The target is galactose mutarotase from Alphaproteobacteria.

Target sequence: MRITLSNSHLKAQIVGLGAELVALQDEAGHDLLWDGEPTFWTGRSPLLFPIVGRLRDDRTLIEGRPYSMKQHGFARASTFDIVDAGTESCRLRLSASDETREQYPFDFRLDVTYRVDGARLVFTASVFNLENRAIPVSFGFHPALRWPLPYGGKREAHEIRFEKAEAASLHTLAEGLVGEASRPSPLQGDRLPLHDGLFQDGALVWSELKSRTVRYGVPGRRSLSVSFPDMPHLGIWTKPGAGYVCIEPWQGYADPVGFAGEFKDKPGIVMIPAGENRDFSTEIIVDPPNSSNKRGPSQQGDPAC

Starting minibinder: SERDEELHEELKELYYKIKEEYEEDPNDKEIQKLYEEIKDAFDRFVEGFGDFDDIYEEYEEILEEFKEVI

All structures and outcomes here are computed predictions, and no affinity is measured.

The first mutant, R44E, reverses a helix 2 charge that rests against target K70 and Q71, close to the positive charges of K70 and R76. Predicted binding goes down sharply from the starting baseline. No reliable pose emerges, so the contacts cannot explain why a seemingly complementary charge fails.

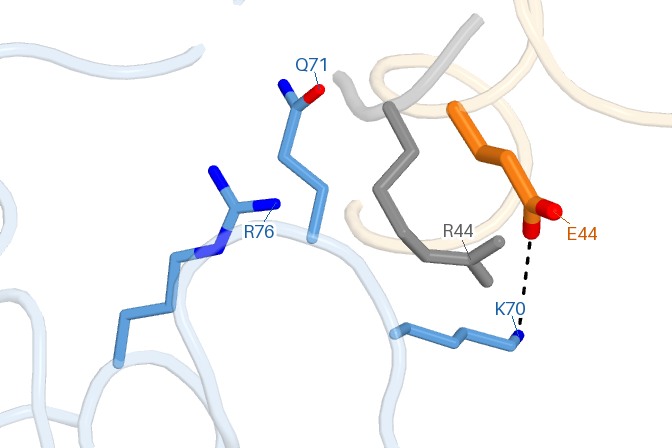
R44E beside target K70, Q71 and R76, with the old side chain gray, the new one orange and target residues blue. These views use one predicted model apiece and draw its polar contacts as dashes; the description keeps to bonds found in a majority of the models.

Y15F removes the hydroxyl from a helix 1 ring lying against target P38 and T42. It seems not to matter for predicted binding and is not kept. Binder Y35 loses target L17, but F15 retains both partners, suggesting that the ring does the packing.

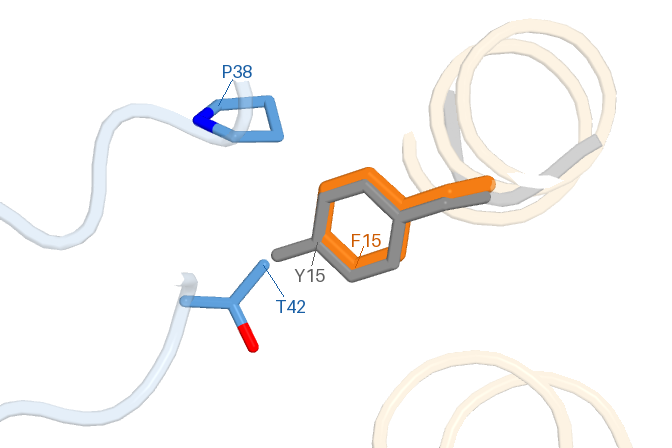
Y15F with target P38 and T42.

Y35I/E36Q/V46L alters helix 2, where Y35 and E36 touch target L17, E36 hydrogen-bonds to target T79, and V46 nestles against target W41, W237 and K239. Compared with the baseline, it produces far looser predicted binding and is dropped. The model cannot place it with confidence, and no single mutation can be blamed.

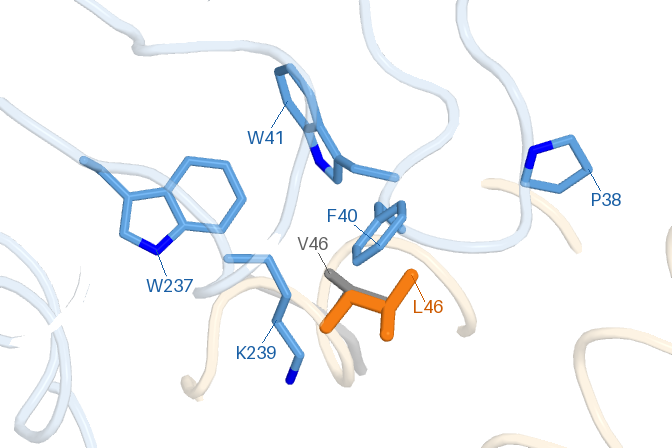
V46L among target P38, F40, W41, W237 and K239.

G50T adds a side chain at a binder loop position with no stable target contact. This mutant is predicted to bind more avidly and becomes the baseline. T50 finds no partner either, but binder V46 gains target F40 while binder R44 leaves target Q71. The benefit may come indirectly, through loop shape.

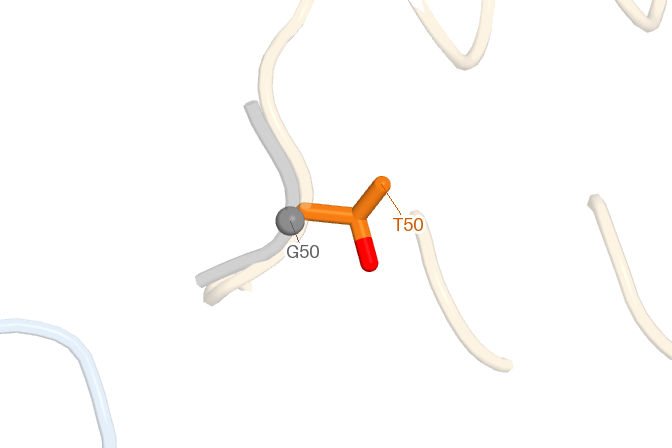
G50T, with no target residue near enough to draw.

E47T shortens a helix 2 glutamate that hydrogen-bonds to target W41 and Q71 and forms a salt bridge with target R76. The predicted strength of binding shrinks greatly, and the baseline stays. There is no dependable pose; threonine probably lacks the reach and charge for that network.

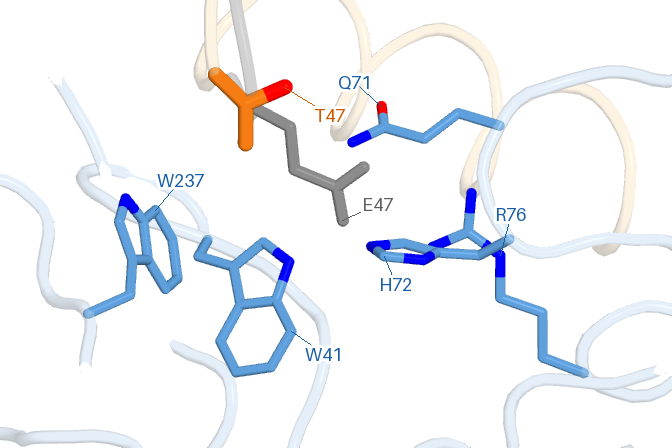
E47T with target W41, Q71, H72, R76 and W237.

In H8Y/E36Q/D40S, the original H8 on helix 1 grazes target P38 and T39, E36 meets target L17 and T79, and D40 on helix 2 pairs with target R76 and touches A77. Computed binding goes down, so the mutant is discarded. Y8 reaches target K239, Q36 keeps only L17, and S40 has no lasting partner. Binder K12, Y15 and Y16 all lose target P38, although Y16 gains target T39 and binder K19 pairs with target E37. The lost salt bridge and rearranged helix 1 contacts may both contribute.

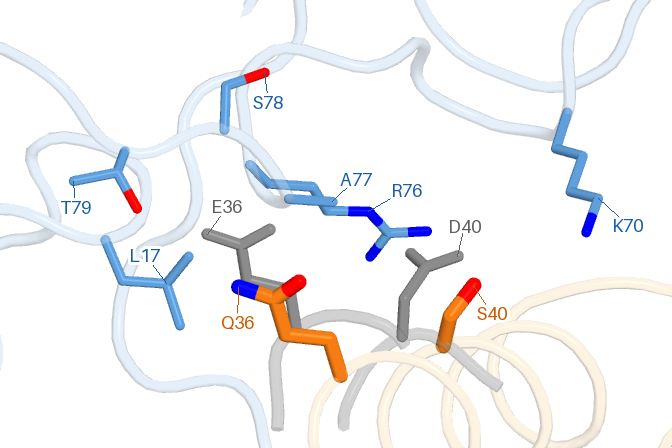
E36Q and D40S near target L17, R76, A77 and T79.

F49G removes a binder loop ring that leans on target E175 and G176. It seems to help predicted binding and joins G50T in the baseline. The G49 backbone hydrogen-bonds to target R54, as F49 does in the starting design. Binder R44 regains target Q71 and nears R76, while binder V46 gains target W237 but loses a backbone bond to K239. A smaller, more flexible residue may let the end of helix 2 settle better.

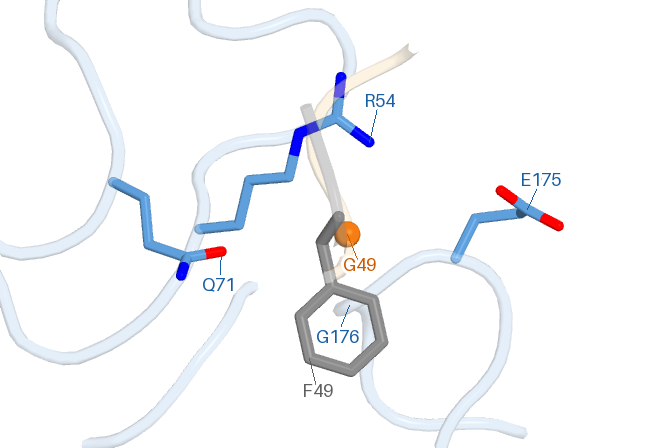
F49G with target R54, Q71, E175 and G176.

K33H/D43W/E47T changes three helix 2 residues. K33 pairs with target E99; D43 lies against target W41 and T42, hydrogen-bonding to T42 and the backbone of T42 and G43; E47 engages target W41, Q71, R76 and W237. The mutant produces much looser modelled binding than the baseline and is rejected. No trustworthy pose results. E47T is already damaging alone, so this says little about the other mutations.

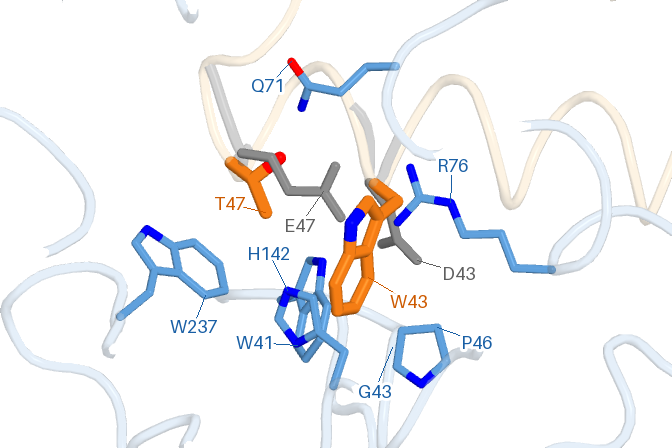
D43W and E47T laid onto the baseline pose, near target W41, G43, Q71, R76 and W237.

D4E lengthens a helix 1 acid with no persistent target contact. The mutant is expected to bind about as well as the baseline, which stays. E4 also makes no steady contact, which probably explains the indifference. Binder D51 moves away from target E175 without evident benefit.

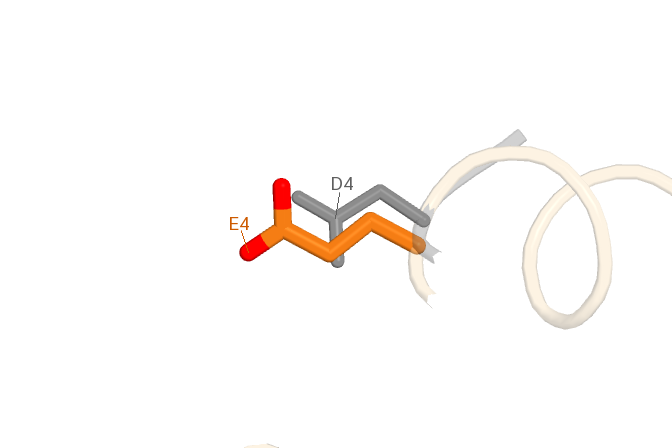
D4E, with no target residue in drawing range.

E36Q, now alone, neutralizes the binder residue that touches target L17 and A77 and hydrogen-bonds to T79. Predicted binding strength persists, and the mutation is not adopted. Q36 keeps all these contacts, so the charge appears dispensable. The links from binder Q32 to target T79 and from binder K33 to target E99 disappear at no apparent cost.

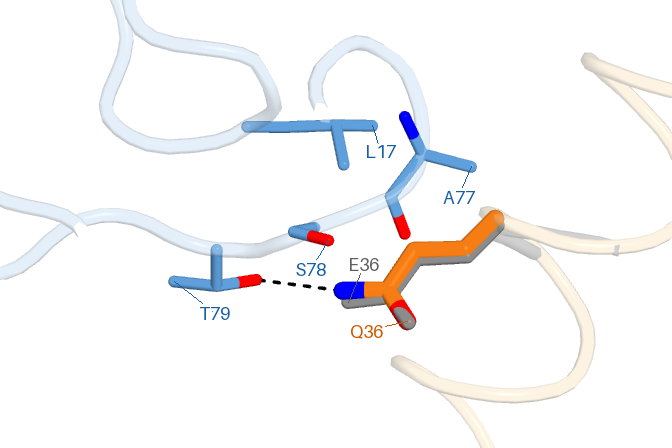
E36Q with target L17, A77, S78 and T79.

E47D keeps the charge but takes one methylene from the binder side chain that meets target W41, Q71, R76 and W237. Predicted binding goes down steeply, and E47 stays. The pose shifts and D47 pairs with target K239 instead, while binder K12, K33 and E36 lose their links to target P38, E99 and T79, respectively. Together with E47T, this suggests that the site needs glutamate's length.

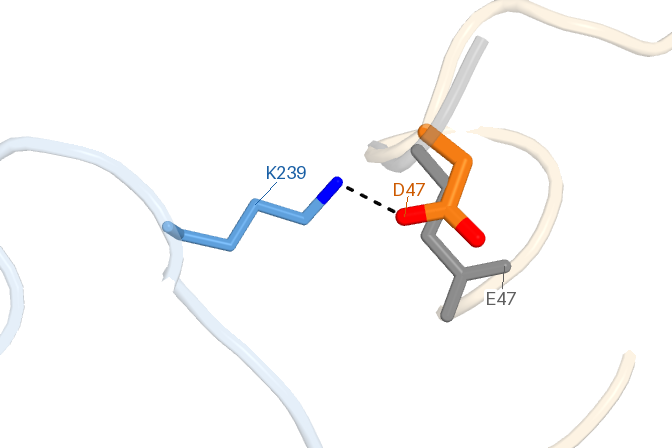
E47D near target K239, with the old binder laid onto the mutant's pose.

E68K reverses a helix 3 charge that has no regular target partner. It seems to make no difference to computed binding and is left out. K68 is equally unengaged, as expected outside the interface.

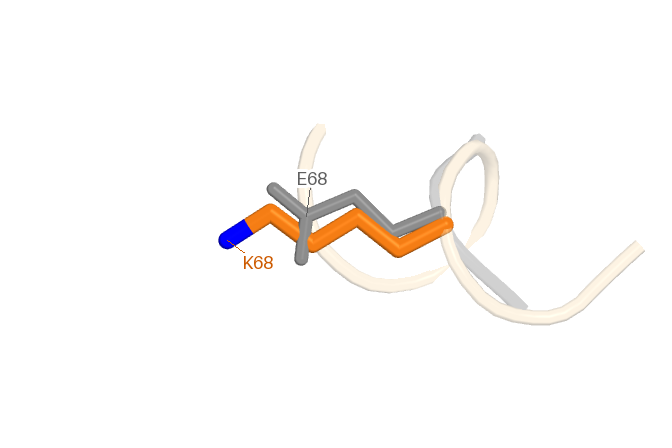
E68K, with no target residue close enough to show.

Y16W/P26L/D43K replaces a helix 1 tyrosine that hydrogen-bonds to target E37 and touches P38, a loop proline with no stable target contact, and the aspartate that holds target W41, T42 and G43. It produces far looser predicted binding than the baseline and is dropped. Its placement is uncertain. Losing the D43 hydrogen bonds is a plausible cause, but no mutant isolates it.

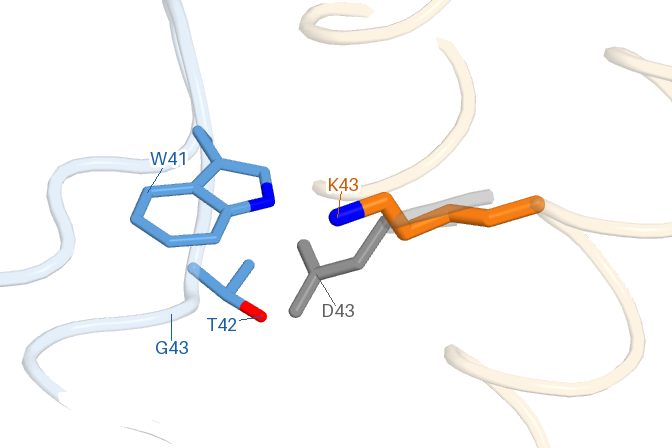
D43K laid onto the baseline pose, with target W41, T42 and G43.

Y16L/E36Q/F42H changes binder Y16, at target E37 and P38; binder E36, at target L17, A77 and T79; and the helix 2 ring F42, at target P38 and T42. The mutant is predicted to bind more avidly and becomes the baseline. L16 keeps P38 but not E37, and Q36 keeps its partners, though binder Q32 loses T79. H42 preserves the packing and hydrogen-bonds to the target P38 backbone, as binder H8 now does too. These new bonds may explain the gain, but the effects of Y16L and F42H are not separated.

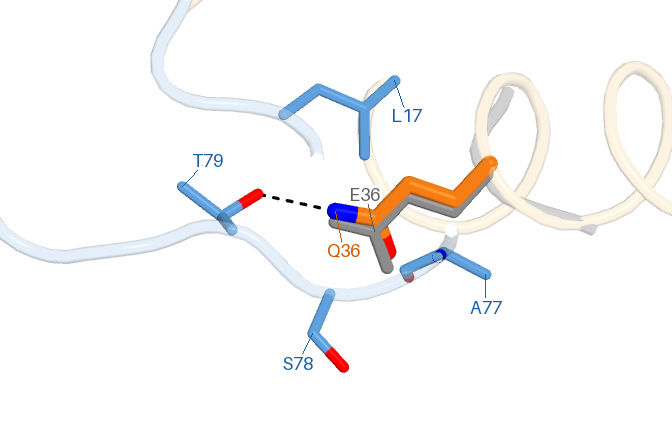
E36Q within Y16L/E36Q/F42H, beside target L17, A77, S78 and T79.

Q36E restores the binder's acid against target L17, A77 and T79. Modelled binding strength holds, and the baseline keeps Q36. E36 makes the same contacts, and binder Q32 recovers its bond to T79. The preceding gain therefore probably comes from Y16L, F42H or both.

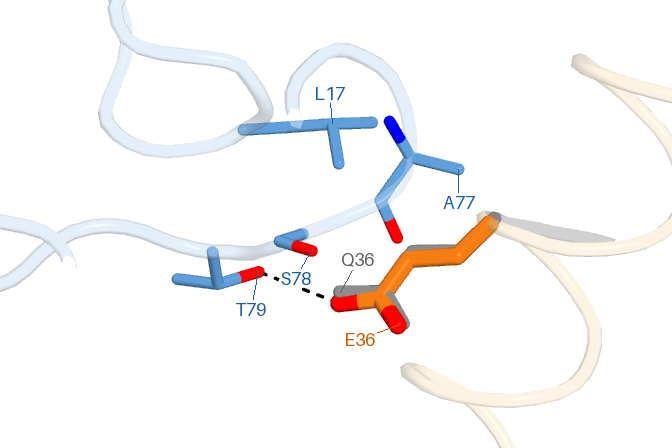
Q36E with target L17, A77, S78 and T79.

E58D shortens a helix 3 acid paired with target K70. Predicted binding stays put, as does the baseline. D58 keeps the salt bridge, perhaps because lysine is flexible enough to follow. Binder D40 loses target A77, and binder R44 moves away from target R76.

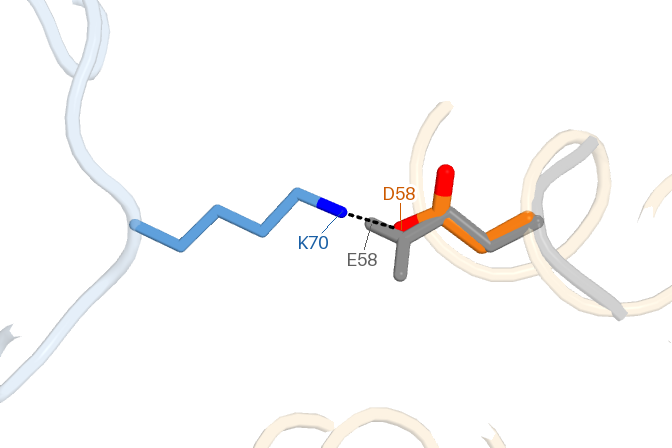
E58D with target K70.

The best design overall is Y16L/E36Q/F42H/F49G/G50T, with a confidently modelled interface and far better predicted binding than the start.

Final sequence: SERDEELHEELKELYLKIKEEYEEDPNDKEIQKLYQEIKDAHDRFVEGGTDFDDIYEEYEEILEEFKEVI

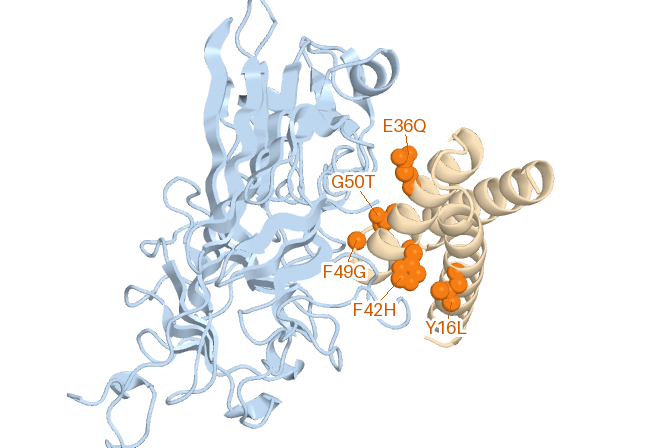
The final complex, with the target pale blue, the binder pale orange and side chains that differ from the start as orange spheres.

The predictions favor a binder anchored by helix 2. The clearest requirement is glutamate at binder position 47, long enough to reach target W41, Q71 and R76. Around it, binder D40 pairs with target R76, D43 bonds to target T42 and G43, and V46 fits against target F40, W41, W237 and K239. These look worth keeping, although they are changed only in combinations.

Near target P38, the predictions favor an aromatic ring at binder position 15 and leucine at 16 together with histidine at 42. Binder position 36 accepts glutamate or glutamine, 58 accepts either acid, and the loop does better with G49 and T50. The changes to avoid in the binder are shortening E47, replacing R44 with glutamate merely because its neighbors are positive and, more tentatively, putting a bulky or positive residue at 43.